Design review of a minibinder against the DNA polymerase III beta subunit

The target is the DNA polymerase III beta subunit, modelled with this sequence: MTVIPFASYVGAKICRAKNDVRYYLNAIYIDPEGFIVSTDGHRLFRDKVQTNQPEGLLIDVKGKEPTKFNHAEVSTESKSVSFFDANNALLATLPFDLVDGRFPDWRRVANVQTGSVESIGFTMEYLSDAHKVAKAFKIGVARFDFQDATRACKVSFSDTAYMIIIPARIK

The starting binder is: SELEKIIDMLYKIFSEGKEEEFEKELEKLGLSEEKKEKVRKIFGKLVENMKKKPGKPSSEVWKEFLVPFVEDELNK

Predicted complex (target, then binder):
């Protein structure tokens, strides 16, 4: 069973692809080493989560999640995600589809080597989304670690949660 | 490998904004006509998909996001 805190779920939901022909990107990935990951190929969210899954899971959650909850529990037996408040009372249960596909090597993408950059281009929507994730983590300031103008930057929300944003070429 | 050559060619075209050179670059790979047609379908889907996103890929790690899709489509 995988347990996902509210903020981790929000980050994963925001950063997944929507209607991508690369169908495995439209899902949320639960890594067997205890990570929740999502990406659309231009930004990536990763956080640490508790899981006992022996293999990776690609889940495509159907329906509308509660706007506020404490944590979510993923059940592979029922193919559903259950959402709970801080008193562990059930708020909702939504089905998910198991996506039969291979998720990208996210560890290579997330391997950011800190450097310096004079200027860098961003797709502004991705910065807006990073702000939404920061709000879910209840932080007003996020650390940005840059590599250079063409390599991904890392935006940290906690000791374990971050977003990787691939810069945009301006020209 | 053949898969790697296809991935590298696609990445180069999209990262450099040279979509009009696709057929020329495809012919350089020496693929069968059947395989070339599969790659053309893949290219068309990627072009349509890329229209939905602002900006062009600026990092070679973007290739990692293509691998499962291209491999899956080639094996259909």
């Amino acid at each position: 069973m995988t347990v996902i805190p509210f903020a981790s779920y929000v980050g994963a939901k925001i950063c997944r692809a929507k209607n991508d022909v690369r169908y495995y990107l439209n899902a949320i990935y639960i890594d067997p080493e205890g990570f929740i990951v999502s990406t659309d190929g231009h930004r990536l969210f990763r956080d640490k989560v508790q899981t006992n899954q022996p293999e990776g899971l690609l889940i495509d959650v159907k329906g509308k999640e509660p706007t506020k909850f404490n944590h979510a529990e993923v059940s592979t037996e029922s193919k559903s995600v259950s959402f709970f408040d801080a008193n562990n009372a059930l708020l909702a249960t939504l089905p998910f589809d198991l996506v039969d596909g291979r998720f990208p090597d996210w560890r290579r993408v997330a391997n950011v080597q800190t450097g310096s950059v004079e200027s860098i281009g961003f797709t502004m929507e991705y910065l807006s989304d990073a702000h939404k994730v920061a709000k879910a983590f209840k932080i007003g300031v996020a650390r940005f670690d840059f590599q250079d103008a063409t390599r991904a930057c890392k935006v940290s929300f906690s000791d374990t949660a971050y977003m990787i944003i691939i810069p945009a070429r301006i020209k | 490998s053949e898969l790697e050559k296809i991935i590298d060619m696609l990445y180069k075209i999209f990262s450099e904004g040279k979509e009009e050179e696709f057929e020329k670059e495809l012919e350089k790979l020496g693929l069968s006509e059947e395989k070339k047609e599969k790659v053309r379908k893949i290219f068309g889907k990627l072009v349509e998909n890329m229209k939905k996103k602002p900006g062009k890929p600026s990092s070679e790690v973007w290739k990692e996001f293509l691998v499962p899709f291209v491999e899956d489509e080639l094996n259909k």

All structures and binding outcomes here come from computed predictions, not measurements.

The first design makes Glu71→Gly in the binder's fourth helix, where the glutamate forms a salt bridge with target Arg102. Judged against the starting baseline, its predicted hold is about the same. The variant has no reliable pose, so the value of that bridge remains uncertain, and Glu71 stays.

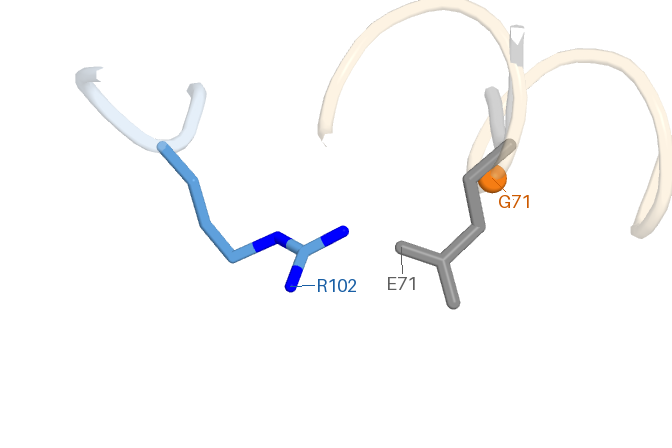
Glu71→Gly beside target Arg102, with the old side chain in gray, the new one in orange and target residues in blue. These views use one predicted model apiece and draw its polar contacts as dashes; the discussion ignores those that don't recur across predictions.

The next design combines Ser58→Asp, Phe65→Glu and Val67→Asn. Binder Ser58 hydrogen-bonds to the backbone of target Thr150 and Pro167, Phe65 rests against target Thr39, Gly41, Pro104 and Val109, and Val67 grazes target Arg102. With these mutations, the binder is expected to underperform the baseline, and they are dropped. No dependable pose emerges. Putting a charge in the phenylalanine's largely nonpolar site is one plausible cause.

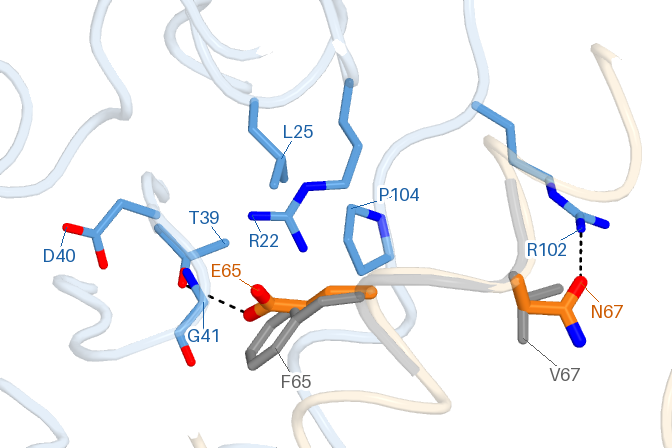
Phe65→Glu and Val67→Asn, with target Thr39, Gly41, Arg102 and Pro104.

Pro57→Gln and Leu66→Asn replace binder residues that only brush the target, the proline at Arg169 and the leucine at Arg22 and Tyr24. The predicted effect on binding is favorable, and both enter the baseline. In a shifted pose, Gln57 hydrogen-bonds to the backbone of target Gly41 and lies against target Ile166, while Asn66 hydrogen-bonds to target Arg22. Trading glancing contacts for polar bonds may help, though neither mutation is tested alone.

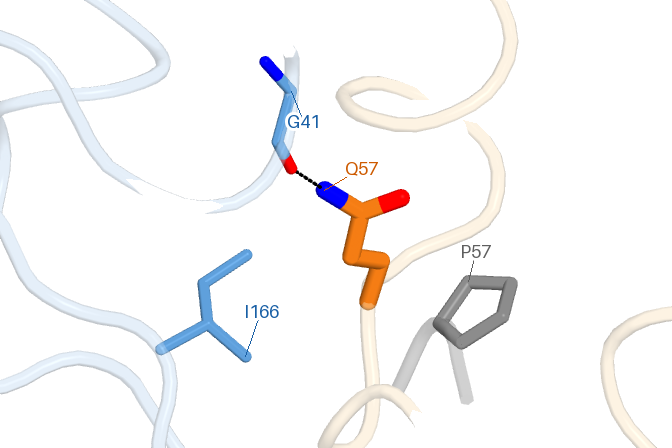
Pro57→Gln near target Gly41 and Ile166, with the old binder laid onto the new pose.

Lys56→Gln and Val61→Tyr alter the loop before the binder's fourth helix. Lys56 shares a backbone hydrogen bond with target Thr150, and Val61 touches target Val109. Against the baseline, the modelled hold is firmer, and both are kept. The pose moves again, with Gln56 hydrogen-bonding to target His42 and Arg169. Tyr61 covers target Arg108 and Val109 and bonds to the arginine's backbone. The larger ring may fill this surface better, although the gain belongs to the pair.

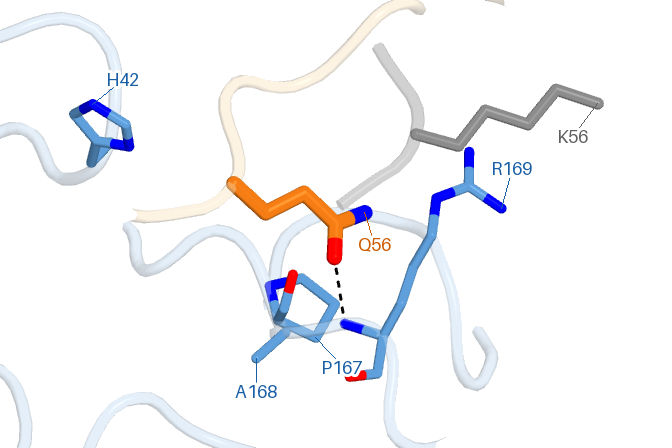
Lys56→Gln near target His42 and Arg169, with the old binder laid onto the new pose.

Tyr61→Met and Asn66→Leu replace that ring and the amide bonded to target Arg22. With both included, the binder is predicted to fall far short of the baseline, which stands. Met61 reaches target Gly41, His42, Arg43, Val109, Ile164 and Ile166 in a shifted pose, while Leu66 only skims the target. The methionine's broad contact apparently cannot make up for losing the ring, the hydrogen bonds or both.

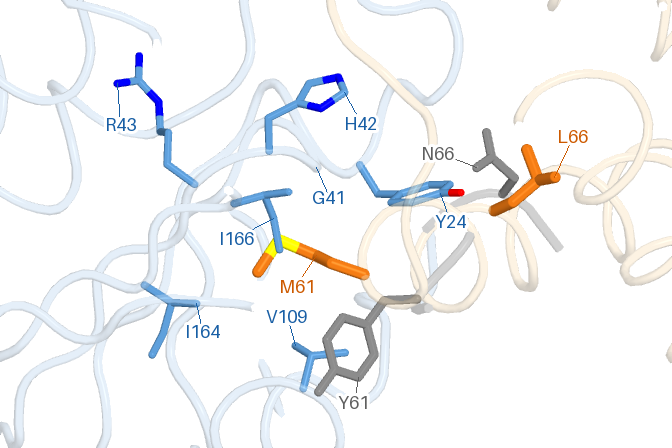
Tyr61→Met and Asn66→Leu, with target Tyr24, His42, Val109 and Ile166.

Another design joins Ser58→Pro, Tyr61→His and Asn66→Leu. In the baseline, the serine touches target Ile166, the tyrosine target Arg108 and Val109, and the asparagine target Arg22. The computed effect is strongly detrimental, and none is retained. Pro58 makes no lasting contact, His61 touches only target Val109, and Leu66 cannot supply the amide's hydrogen bond. New bonds from neighboring binder loop residues seem insufficient to offset these losses.

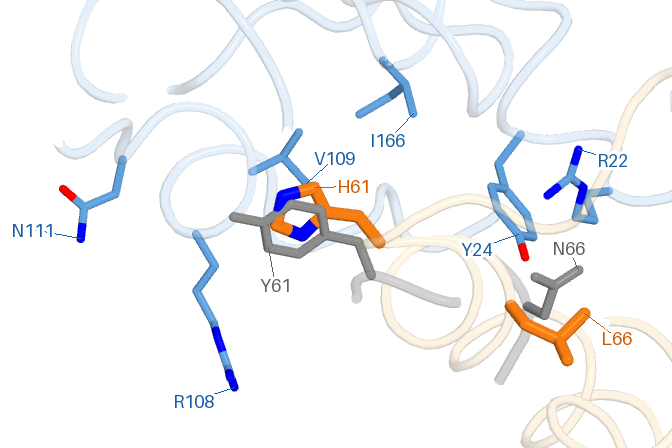
Tyr61→His and Asn66→Leu, with target Arg22, Tyr24, Arg108 and Val109.

Gln56→Arg changes a binder residue that hydrogen-bonds to target His42 and Arg169. The predicted hold is neither clearly firmer nor looser than the baseline's, so Gln56 stays. Arg56 pairs with target Arg169 backbone to backbone, which suggests that the main chain matters more here than the side chain.

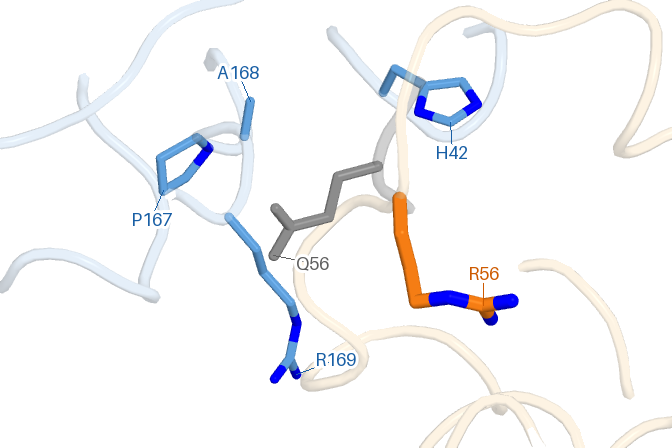
Gln56→Arg, with target His42, Pro167, Ala168 and Arg169.

Tyr61→Asp changes only the binder residue lying over target Arg108 and Val109. This design is expected to bind less well than the baseline and is set aside. Asp61 touches target Val109 and Ile166 but loses target Arg108, and binder Glu64 now sits near the like charge of target Asp105. A short, charged side chain is probably a poor match for nonpolar neighbors.

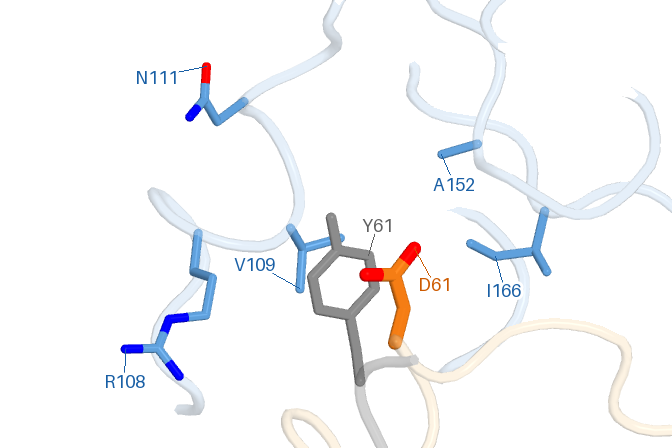
Tyr61→Asp, with target Arg108, Val109 and Ile166.

Gln57→Pro restores the binder's original residue where glutamine now hydrogen-bonds to target Arg22 and touches target His42. The effect on predicted binding is favorable, and the baseline takes the proline. Pro57 nestles against target His42 and Ile166, its backbone bonding to target Arg169. Its rigid ring may steady the loop. This hints that Asn66 drove the earlier paired gain, although the loop has changed since then.

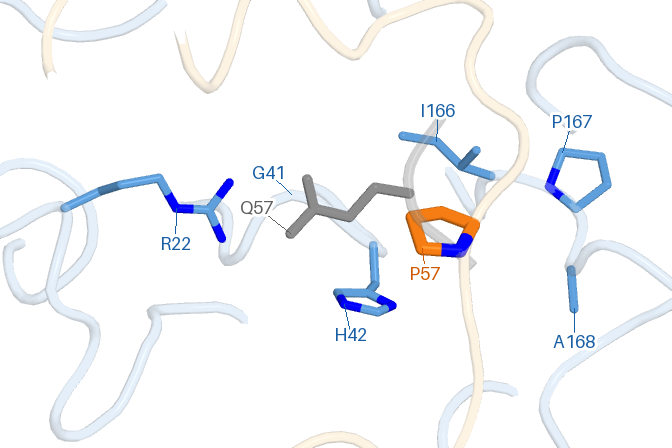
Gln57→Pro, with target Arg22, His42 and Ile166.

Asn49→Ile, Phe65→Gln and Asn66→Tyr come together. Asn49, in the binder's third helix, hydrogen-bonds to target Asp20 and Val21, Phe65 occupies the site around target Pro104, and Asn66 bonds to target Arg22. The modelled hold is far looser than the baseline's, and the set is discarded. This binder cannot be placed with confidence, so lost hydrogen bonds and lost aromatic packing are both only possible causes.

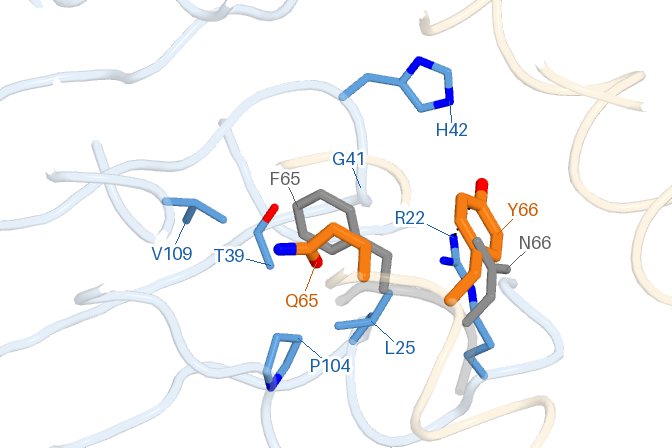
Phe65→Gln and Asn66→Tyr, with target Arg22, Thr39, Pro104 and Val109.

Pro68→Phe enlarges a residue in the binder's fourth helix that sits against target Tyr24 and Arg102. With it, the binder is predicted to trail the baseline, so Pro68 remains. Phe68 keeps those partners and adds target Gly101. The contacts do not explain the decline.

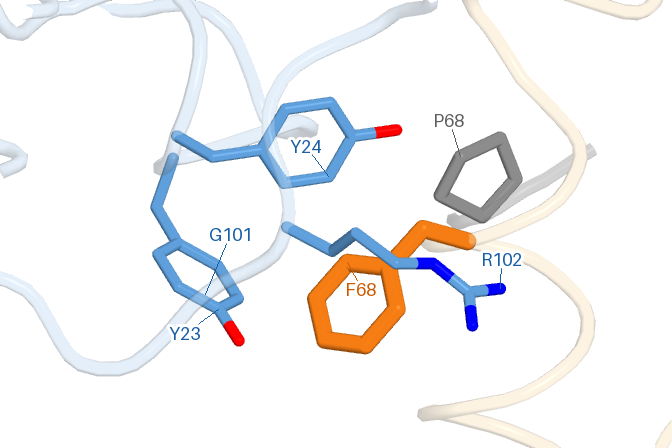
Pro68→Phe, with target Tyr24, Gly101 and Arg102.

Pro54→Lys replaces a binder loop residue resting on target Thr123. Its computed effect on binding is detrimental, and it is not adopted. Lys54 forms a salt bridge with target Glu125, while binder Lys53 switches its bridge from target Asp40 to Asp20 and approaches the positive target Arg22. The proline's stiffness and packing may be worth more than the new charge pair.

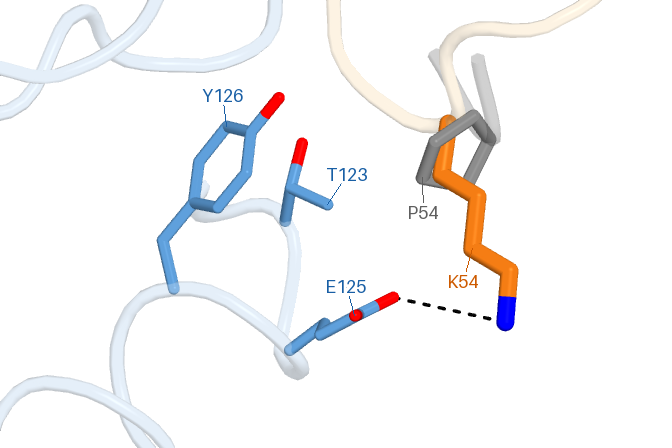
Pro54→Lys, with target Thr123, Glu125 and Tyr126.

Glu60→Lys is paired with Phe65→Asp. The glutamate lies against target Thr150 and Arg151, and the phenylalanine against target Thr39, Gly41, Pro104, Val109 and Ile166. The predicted hold is much weaker than that of the baseline, which is unchanged. No trustworthy pose results. An acid in the phenylalanine's site is again a suspect, but the charge reversal at binder position 60 could contribute.

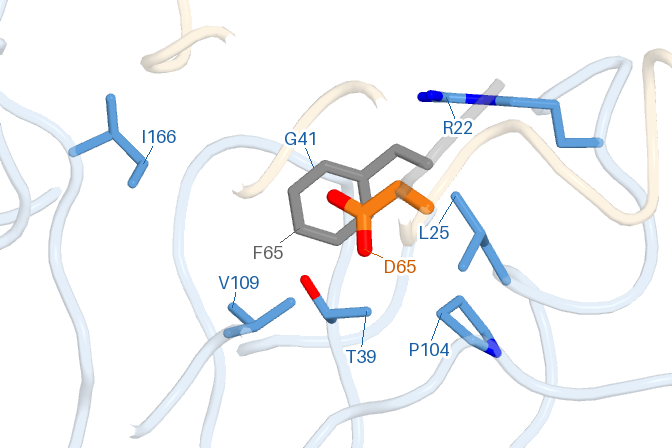
Phe65→Asp, with target Thr39, Gly41, Pro104, Val109 and Ile166.

The next design makes Ser15→Leu, Ser58→Ala and Asn66→Leu. Binder Ser15 hydrogen-bonds through its backbone to target Arg169, Ser58 bonds to the backbone of target Thr150 and Pro167, and Asn66 bonds to target Arg22. So mutated, the binder is expected to lag far behind the baseline, and all three are dropped. Its pose is uncertain, but alanine and leucine cannot make the side-chain hydrogen bonds of Ser58 and Asn66, which may account for the loss.

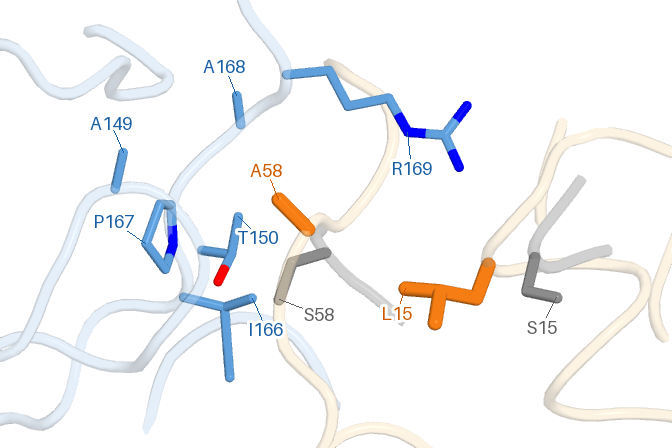
Ser58→Ala and Ser15→Leu, with target Thr150, Pro167 and Arg169.

Lys18→Ser, Lys45→Glu and Met50→Glu make the binder more negative. Lys45 grazes target Val21, and the other two have no consistent target contact. The modelled effect on binding is favorable, and all three join the baseline. Glu50 forms a salt bridge with target Arg22 and hydrogen-bonds to target His42, and binder Leu46 also meets that arginine. Ser18 and Glu45 gain no contacts. Charge pairing by Glu50 is the likeliest explanation, though no design isolates it.

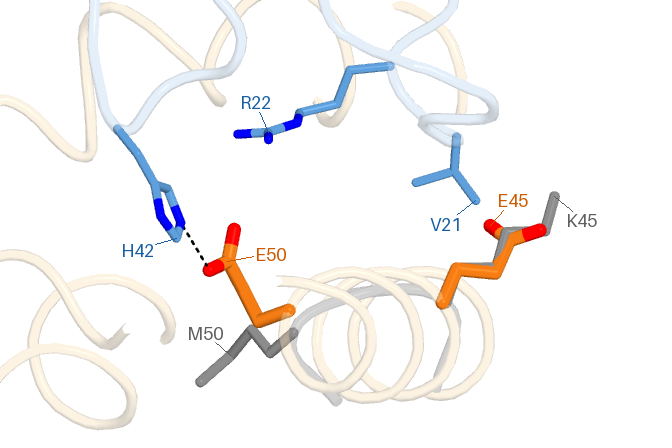
Met50→Glu and Lys45→Glu, with target Val21, Arg22 and His42.

Tyr61→Val returns the binder's starting residue to a position where tyrosine now contacts target Val109, Arg151, Ala152 and Ile166 and hydrogen-bonds to the alanine's backbone. Judged against the baseline, the predicted hold is far looser, so Tyr61 stays. Val61 reaches only target Val109, and binder Leu46 and Asn49 also lose contacts. Tyrosine's long ring and hydroxyl probably help seat the whole binder.

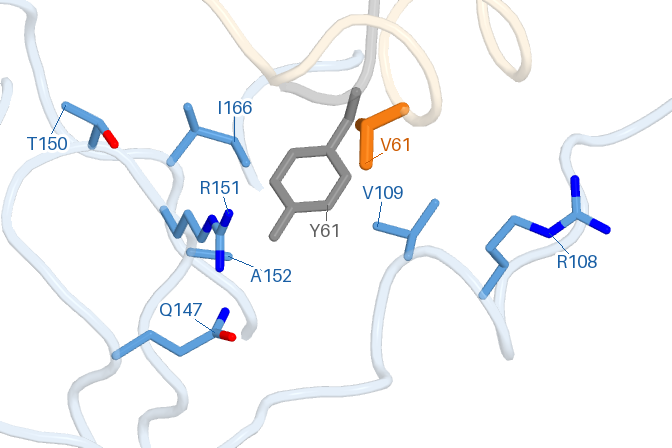
Tyr61→Val, with target Val109, Arg151, Ala152 and Ile166.

The best design overall carries Lys18→Ser, Lys45→Glu, Met50→Glu, Lys56→Gln, Val61→Tyr and Leu66→Asn. Its interface is confidently modelled, and it is predicted to bind far better than the start.

Its sequence is: SELEKIIDMLYKIFSEGSEEEFEKELEKLGLSEEKKEKVRKIFGELVENEKKKPGQPSSEYWKEFNVPFVEDELNK

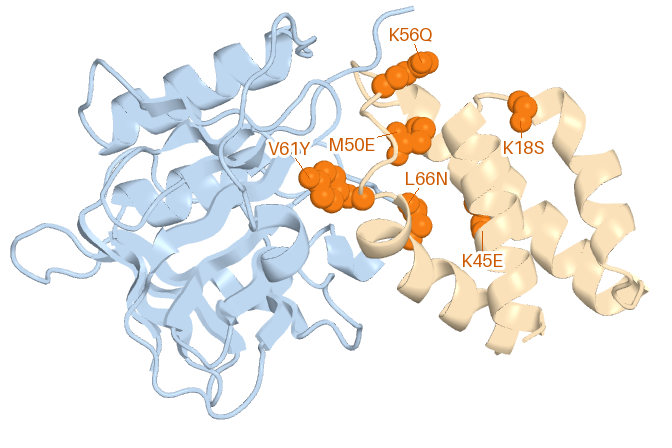
The final complex, with the target in pale blue, the binder in pale orange and side chains that differ from the start as orange spheres.

The predictions favor a binder anchored by aromatic residues: tyrosine at position 61 against target Val109, Ala152 and Ile166, and phenylalanine at 65 against target Thr39, Gly41 and Pro104. Single mutations support the tyrosine, whereas the case for the phenylalanine rests on combined ones. Around target Arg22, they favor polar partners, asparagine at binder position 66 and glutamate at 50, again on evidence from combined mutations. Proline is preferred to the alternatives tried at binder positions 54, 57 and 68, and the hydrogen-bonding Asn49 and Ser58 appear worth keeping. Binder position 56 tolerates arginine, and 71 may tolerate glycine. The predictions argue against small or acidic residues at binder position 61, acids or amides at 65, and leucine at 66.